The target was a DUF952 domain-containing protein from Rhodohalobacter.

Target sequence: MKSDLLFYVVSARKWPSLTIEGHFVPEELKEKGKISLVEPQQVNTYLNEHFSGRKNLFLLIIDITRMEKRPKKQDGHFILEHSIPVDAILDKIRLDSSKEGFFDIQIEQN

Starting nanobody, numbered sequentially rather than by an antibody scheme: QVQLQESGGGLVQAGGSLRLSCAASGSSYDIRAYGWYRQAPGKQREFVAISVGDMIFYAGSVKGRFTISRDNAKNTVYLQMNSLEPEDTAVYYCNVKDPKGKYWGQGTQVTVSA

Predicted complex (target, then binder):
């Protein structure tokens, strides 16, 4: 099975309020009409640029093959213009930054 | 449904190795993710190693020391733990996710002495 995995980061505390009737509806979608998704190789950079020092985050692992409308790549980012079915979220990894405020997840492919 | 049983835990000195096994029984048509989590006393359960699709994720604290694998013929998931440190002491839990939900084992204790 091949899968195209993309990633999104959300506060674990906010997760329940953003999940409605089997769909994840992040604040970005409500505010900007789109969701920017991160590729595997970008995950640590994205976390450290935008979430340094943060704790109690979920890294959502999203299988885009489970969506009827797939994200489109624009300017180096994958963009969705609709909510994410929870069934497309294969796992949620709870993350805390280190004592120094950094994230360093090891990600391997194959 | 899927039932999980961990084994291979125990007491080991720092620098040593252990191999954890997680035997799955029951049926699931479509396993999406499997992995290992751990919980030290007084702490929340944390991810250790997760396999999802064609990708594997490791916590930074175990980077380069732990390896997750699966033997599909035996329906068994493994965690090879090398260069163990006292901070790795925890109950280790195996986890499998399919479209119907998450399944957890009962856990196996790993204790690493200085």
């Amino acid at each position: 099975m091949k899968s195209d995995l993309l990633f999104y980061v959300v506060s674990a505390r906010k997760w329940p309020s953003l999940t409605i009737e089997g769909h994840f509806v992040p604040e970005e979608l409500k505010e900007k009409g789109k969701i920017s998704l991160v590729e595997p190789q970008q995950v640590n950079t994205y976390l450290n640029e935008h979430f340094s020092g943060r704790k109690n985050l979920f890294l959502l692992i999203i299988d885009i093959t489970r969506m009827e409308k797939r994200p489109k790549k624009q300017d180096g980012h994958f963009i969705l213009e609709h909510s994410i079915p929870v069934d497309a979220i294969l796992d949620k990894i709870r993350l805390d930054s280190s004592k120094e405020g950094f994230f360093d997840i090891q990600i391997e492919q194959n | 449904q899927v039932q999980l049983q961990e084994s291979g835990g125990g007491l080991v000195q720092a620098g040593g190795s252990l191999r954890l096994s997680c035997a799955a029984s029951g049926s699931s048509y479509d396993i999406r993710a499997y992995g290992w989590y751990r919980q030290a006393p007084g702490k929340q359960r944390e991810f250790v190693a997760i396999s999802v699709g064609d990708m594997i994720f490791y916590a930074g604290s175990v980077k380069g020391r732990f390896t997750i694998s699966r033997d599909n013929a035996k329906n068994t998931v493994y965690l090879q733990m090398n260069s163990l440190e006292p901070e790795d002491t925890a109950v280790y839990y195996c986890n499998v996710k399919d479209p119907k939900g998450k399944y957890w084992g009962q856990g196996t204790q790993v204790t690493v002495s200085a």

All structures and binding outcomes here were predicted, not measured.

## Design 1: Asp54Gln and Ile56Thr

With Asp54Gln and Ile56Thr in CDR2, the binder ranked about level with the starting template, which was retained. Gln54 lost the aspartate's hydrogen bond to target Gln109, while Thr56 added one to target Asn110. Both positions kept their backbone pairing with target Asn110 and Glu108, which may explain the tolerance: such bonds need no particular side chain.

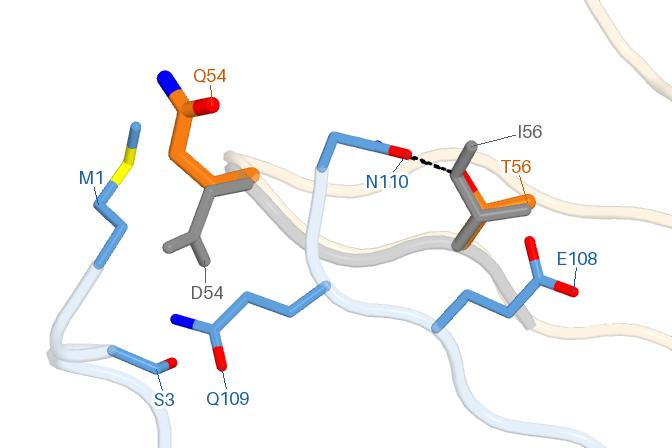
Asp54Gln and Ile56Thr near target Glu108, Gln109 and Asn110, with old side chains gray, new ones orange and target residues blue. Each close-up shows one of several predicted models, with close polar atoms joined by dashes; the text follows the consensus of the predictions, so the two can differ.

## Design 2: Arg32Asp and Asp54Asn

Arg32Asp in CDR1, combined with Asp54Asn, scored much like the template and was not kept. Arg32 had sat near the like charge of target Arg66, and Asp32 formed a salt bridge there instead. Asn54 traded target Gln109 for hydrogen bonds to Lys2 and Ser3. These attractive-looking contacts brought no net gain.

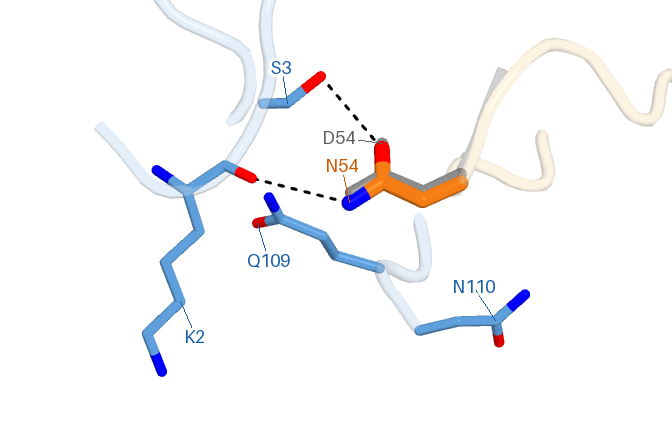
Asp54Asn beside target Lys2, Ser3, Gln109 and Asn110.

## Design 3: Gly53Asp and Phe57Tyr

The CDR2 changes Gly53Asp and Phe57Tyr ranked far worse. Phe57 had packed against a hydrophobic patch of target Phe7, Ile61, Ile93 and Ile107. Tyr57 reached Ile105 but left Phe7 and Ile61, while Asp53 only grazed target Ser3. A hydroxyl among nonpolar groups may have been costly, although the two changes were not separated here.

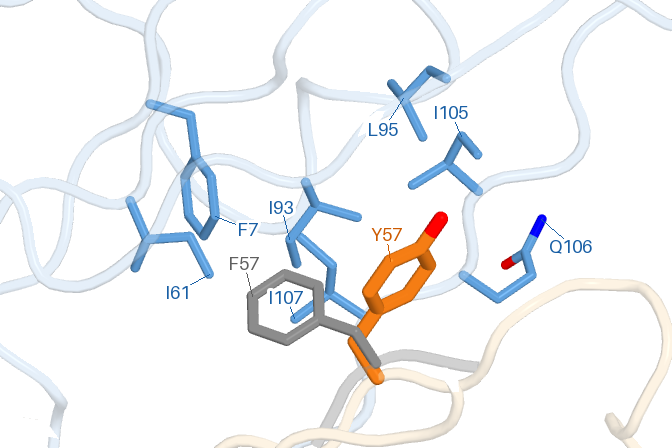
Phe57Tyr among target Phe7, Ile61, Ile93, Ile105 and Ile107.

## Design 4: Arg32Met

Arg32Met alone left the ranking essentially unchanged, and the template stayed. Methionine preserved the packing against target Leu90 and removed the positive charge near target Arg66. That apparent repulsion was therefore probably a minor burden.

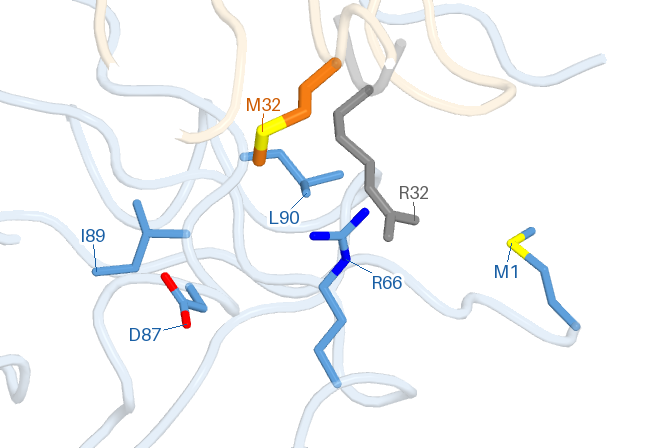
Arg32Met near target Arg66, Asp87 and Leu90.

## Design 5: Arg32Gln and Lys97Tyr

Pairing Arg32Gln with Lys97Tyr in CDR3 made the binder far less likely to bind, by the model. Gln32 hydrogen-bonded to target Arg66 but no longer packed on Leu90. Tyr97 still touched target Leu90, yet lost the lysine's hydrogen bonds to the backbone of Ile89 and Leu90. Binder Phe47, Ile50 and Val52 also lost hydrophobic contacts, suggesting a wider disturbance.

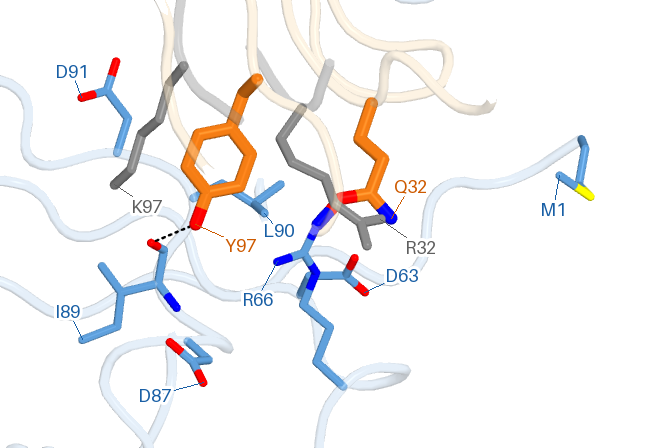
Lys97Tyr and Arg32Gln near target Arg66, Ile89, Leu90 and Asp91.

## Design 6: Tyr29Asp

Tyr29Asp in CDR1 scored above the template and replaced it. Neither side chain made steady contact with the target. Elsewhere, binder Val52 gained packing on target Asp91 and binder Gly64 lost a backbone hydrogen bond to target Gln106, but these shifts did not clearly explain the improvement.

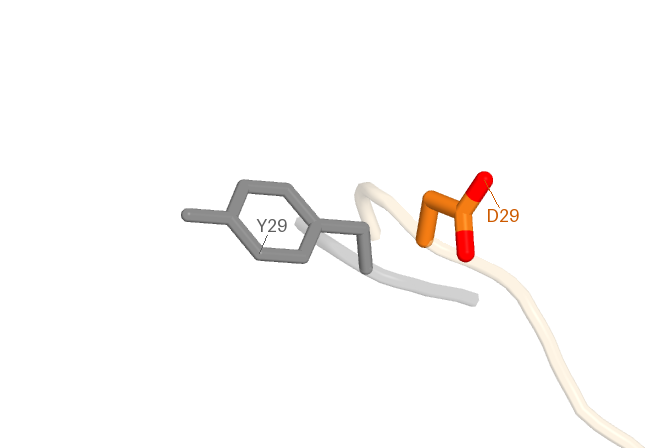
Tyr29Asp, with no target residue near enough to be drawn.

## Design 7: Gly53Lys and Phe57Leu

Gly53Lys together with Phe57Leu ranked better, and both entered the template. Glycine had only brushed target Leu90. Lys53 laid its long side chain against target Leu5 and Leu90 and formed salt bridges with Asp4 and Asp63. Leu57 packed on target Ile61, Ile105 and Ile107, giving up Phe7 and Ile93. Charge complementarity and a compact nonpolar side chain could each have contributed.

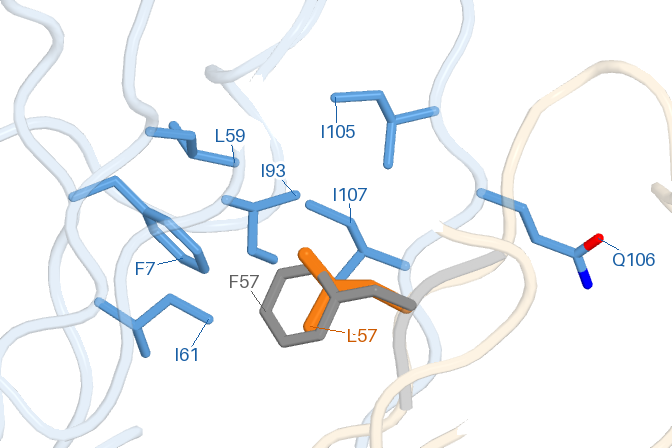
Phe57Leu among target Phe7, Ile61, Ile93, Ile105 and Ile107.

## Design 8: Ile50Phe and Leu57Phe

Introducing Ile50Phe and Leu57Phe into CDR2 produced a design that scored below the template. Phe57 recovered its earlier contacts, but Phe50 packed on target Ile61 and Asp91 instead of Ile93. In CDR1, Asp30 lost its salt bridge to target Arg66, and Arg32 lost contact with target Asp87. Two rings over the same patch may have crowded it and shifted the binder.

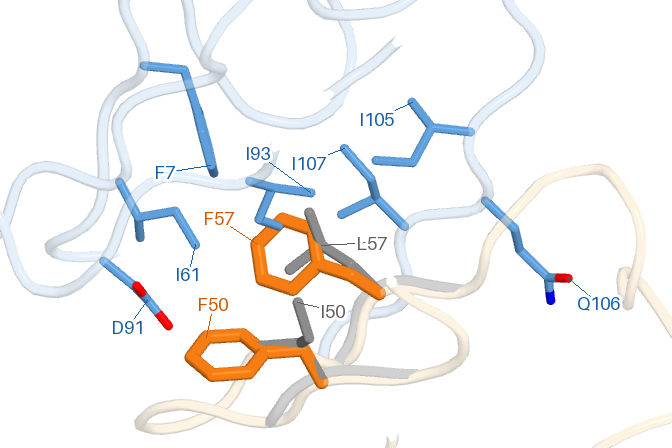
Leu57Phe and Ile50Phe near target Phe7, Ile61, Asp91 and Ile93.

## Design 9: Ala33Arg and Met55Phe

Ala33Arg in CDR1 and Met55Phe in CDR2 together ranked worse. Arg33 added a salt bridge to target Asp91, on which alanine had simply packed, while binder Lys97 lost its packing there. Phe55 retained most of methionine's partners but exchanged target Phe7 for Ser3. Either larger side chain may have fitted poorly enough to outweigh the new charge pair.

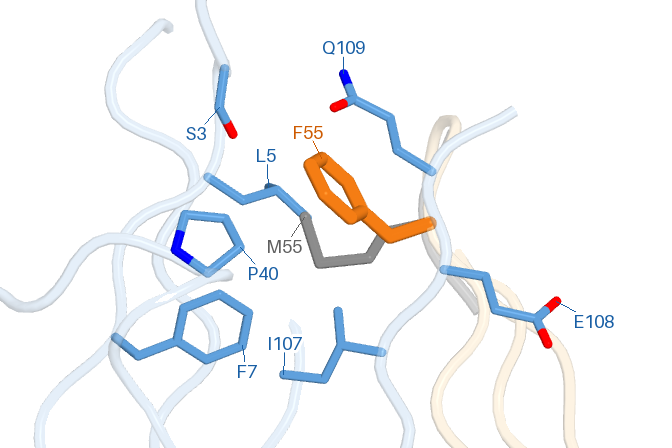
Met55Phe near target Ser3, Leu5, Phe7, Pro40 and Ile107.

## Design 10: Asp54Asn and Leu57His

By the model, a binder carrying Asp54Asn and Leu57His was far less likely to bind. It could not be placed reliably on the target, so no new contacts could be read. Asn54 had been tolerated in design 2, making the polar histidine, in place of a leucine among target isoleucines, the likelier cause.

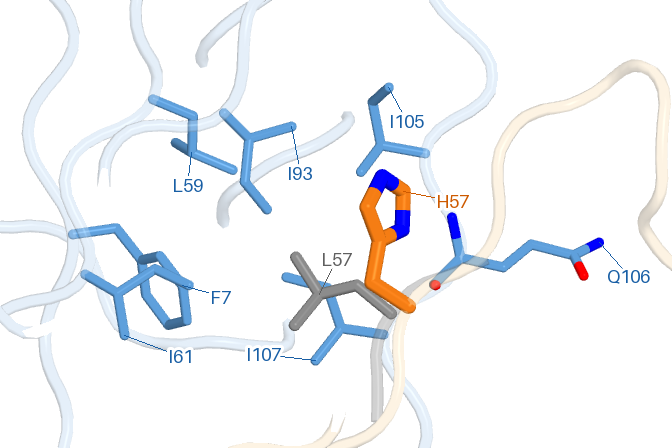
Leu57His with target Ile61, Ile105 and Ile107.

## Design 11: Lys97Gln

The single change Lys97Gln scored about the same as the template and was set aside. Glutamine kept the packing on target Asp91 but not on Leu90. A positive charge at binder position 97 thus appeared dispensable in this template.

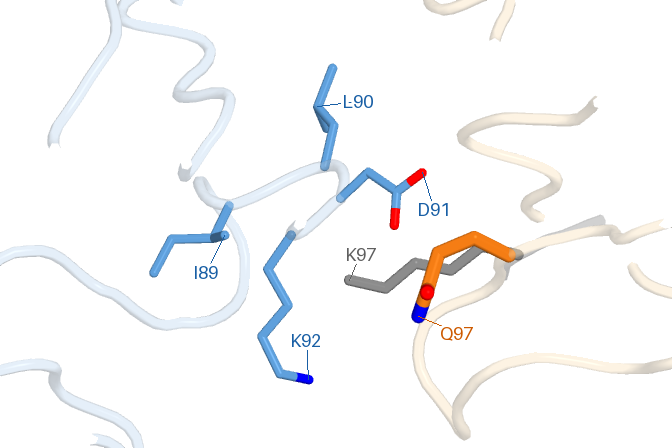
Lys97Gln beside target Leu90 and Asp91.

## Design 12: Leu57Tyr

On its own, Leu57Tyr ranked far worse. Tyr57 packed on target Phe7, Ile61 and Ile107 but lost Ile105, and nearby binder Met55 lost its contacts with Phe7 and Ile107. This design isolated the cost of tyrosine. Since phenylalanine had served in earlier templates, ring size alone seemed an incomplete explanation, and the hydroxyl probably suited the nonpolar patch poorly.

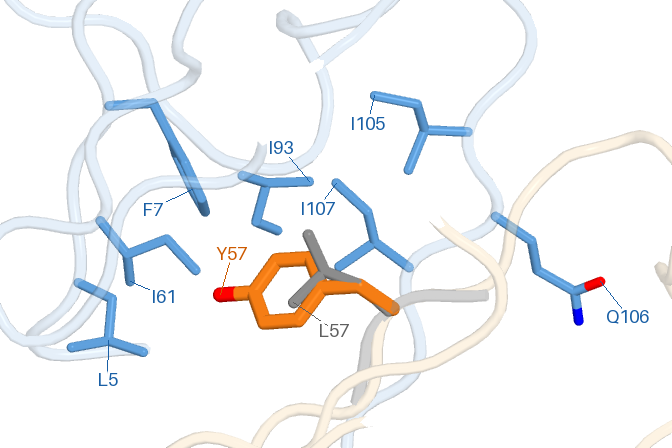
Leu57Tyr among target Phe7, Ile61, Ile105 and Ile107.

## Design 13: Ala33Ser and Met55Leu

With Ala33Ser and Met55Leu, the binder was more likely to bind, by the model, and became the template. Ser33 kept alanine's packing on target Asp91 and added a hydrogen bond. Leu55 retained target Leu5, Phe7, Pro40, Ile107 and Gln109 and also reached Ser3, while binder Asp54 gained hydrogen bonds to Ser3 and Gln109. Unlike design 9, both changes added contacts with little added bulk, though their individual shares remained unknown.

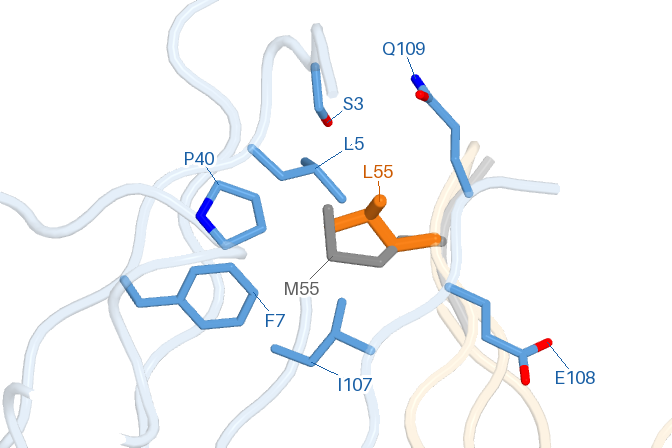
Met55Leu near target Ser3, Leu5, Phe7, Pro40, Ile107 and Gln109.

## Design 14: Ser33Ile and Leu57Thr

The combination of Ser33Ile and Leu57Thr scored below the template. Ile33, with no hydroxyl to offer, left target Asp91 and packed on Leu90. The shorter, more polar Thr57 touched target Ile93 and Ile107 but lost Ile61 and Ile105. Either loss could have accounted for the decline.

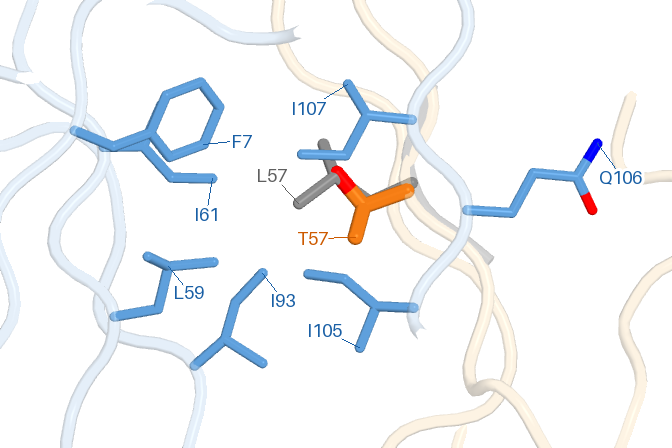
Leu57Thr among target Ile61, Ile93, Ile105 and Ile107.

## Design 15: Arg32Leu and Val52Thr

A design with Arg32Leu and the CDR2 change Val52Thr ranked worse. Leu32 kept the packing on target Leu90 but lost the salt bridge that arginine now made with Asp87. Thr52 still touched target Leu5 and gained a backbone hydrogen bond to Asn110, but left Ile61 and Leu90. Threonine resembles valine in shape, so its polarity was a plausible liability.

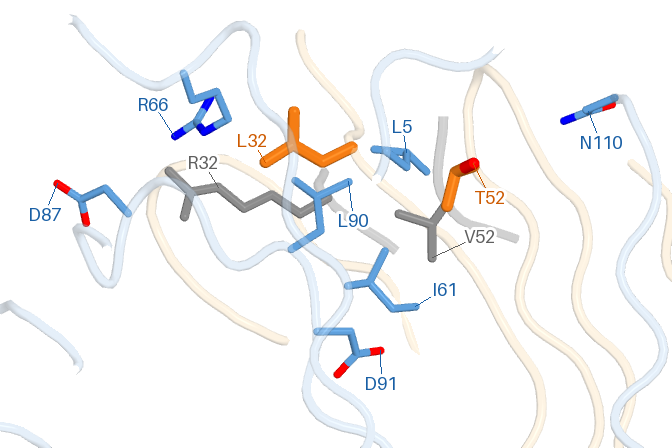
Val52Thr and Arg32Leu near target Leu5, Ile61, Asp87 and Leu90.

## Design 16: Arg32Leu and Ile56Ser

When Arg32Leu was paired with Ile56Ser, the design ranked level with the template, which stayed. Ser56 preserved the backbone pairing with target Glu108 and replaced packing on Asn110 with a hydrogen bond. Leu32 again packed only on target Leu90. Its tolerance here pointed to Val52Thr as the likelier problem in design 15.

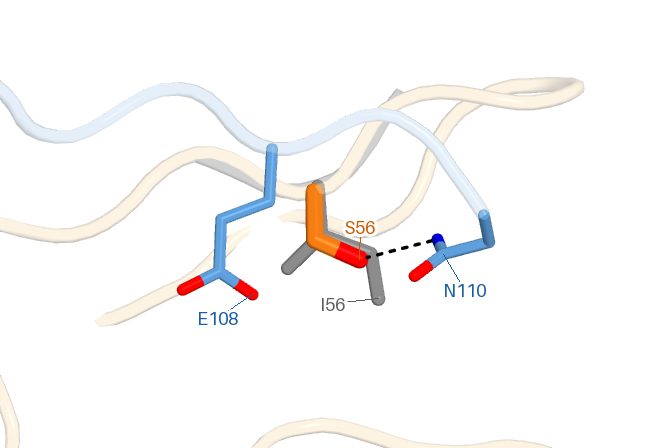
Ile56Ser beside target Glu108 and Asn110.

## Design 17: Arg32Val and Asp54His

Arg32Val with Asp54His scored below the template. The short Val32 made only glancing contact with target Arg66 and Leu90. His54 kept the backbone pairing with target Asn110 and packed on Leu5, but lost the hydrogen bonds to Ser3 and Gln109, and binder Val52 lost its contact with Leu5. Reduced packing at position 32, crowding at 54, or both may have been responsible.

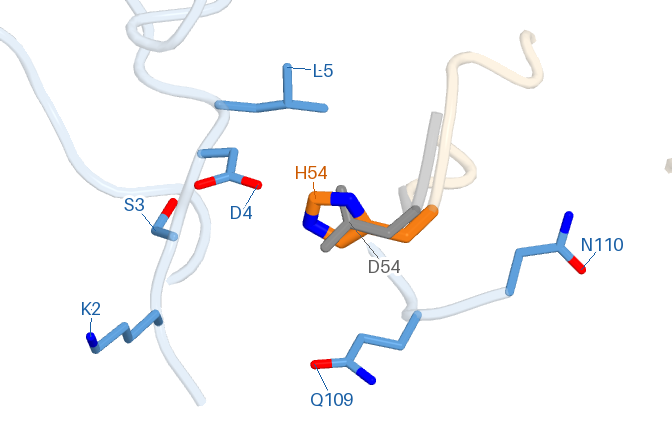
Asp54His near target Ser3, Leu5, Gln109 and Asn110.

## The resulting binder

Design 13 was the best overall, carrying Tyr29Asp, Ala33Ser, Gly53Lys, Met55Leu and Phe57Leu. It ranked far better than the starting nanobody, and its interface was predicted with confidence.

Final sequence: QVQLQESGGGLVQAGGSLRLSCAASGSSDDIRSYGWYRQAPGKQREFVAISVKDLILYAGSVKGRFTISRDNAKNTVYLQMNSLEPEDTAVYYCNVKDPKGKYWGQGTQVTVSA

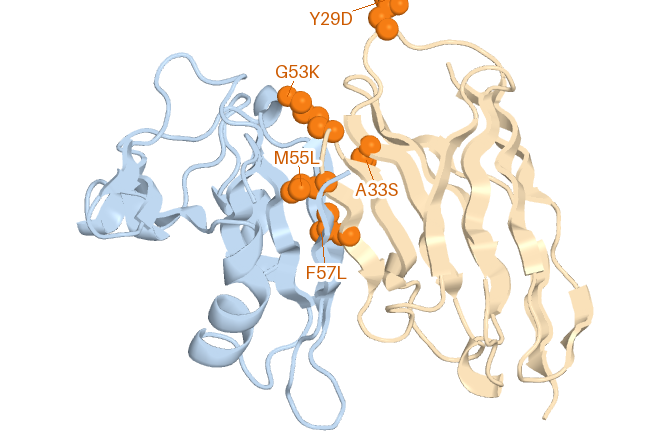
The whole final complex, with the target pale blue, the binder pale orange and side chains that differ from the start as orange spheres.

The predictions favored an interface centered on CDR2. Binder residues 54, 56 and 58 paired through their backbones with target Asn110, Glu108 and Gln106, and position 56 accepted small polar side chains. Nonpolar Phe47, Ile50, Val52, Leu55 and Leu57 of the binder covered the patch around target Leu5, Phe7, Ile61, Ile93 and Ile107. Around it, the favored design placed Lys53 against target Asp63 and the small hydrogen-bond donor Ser33 against target Asp91, with Asp29 helping for unclear reasons. Binder position 32 tolerated varied side chains that still packed on target Leu90, and position 97 accepted lysine or glutamine.

The clearest thing to avoid was tyrosine at binder position 57. Paired changes also argued, less directly, against other polar residues at 57 or 52, aromatic rings at 50, 55 or 97, and large side chains at 33.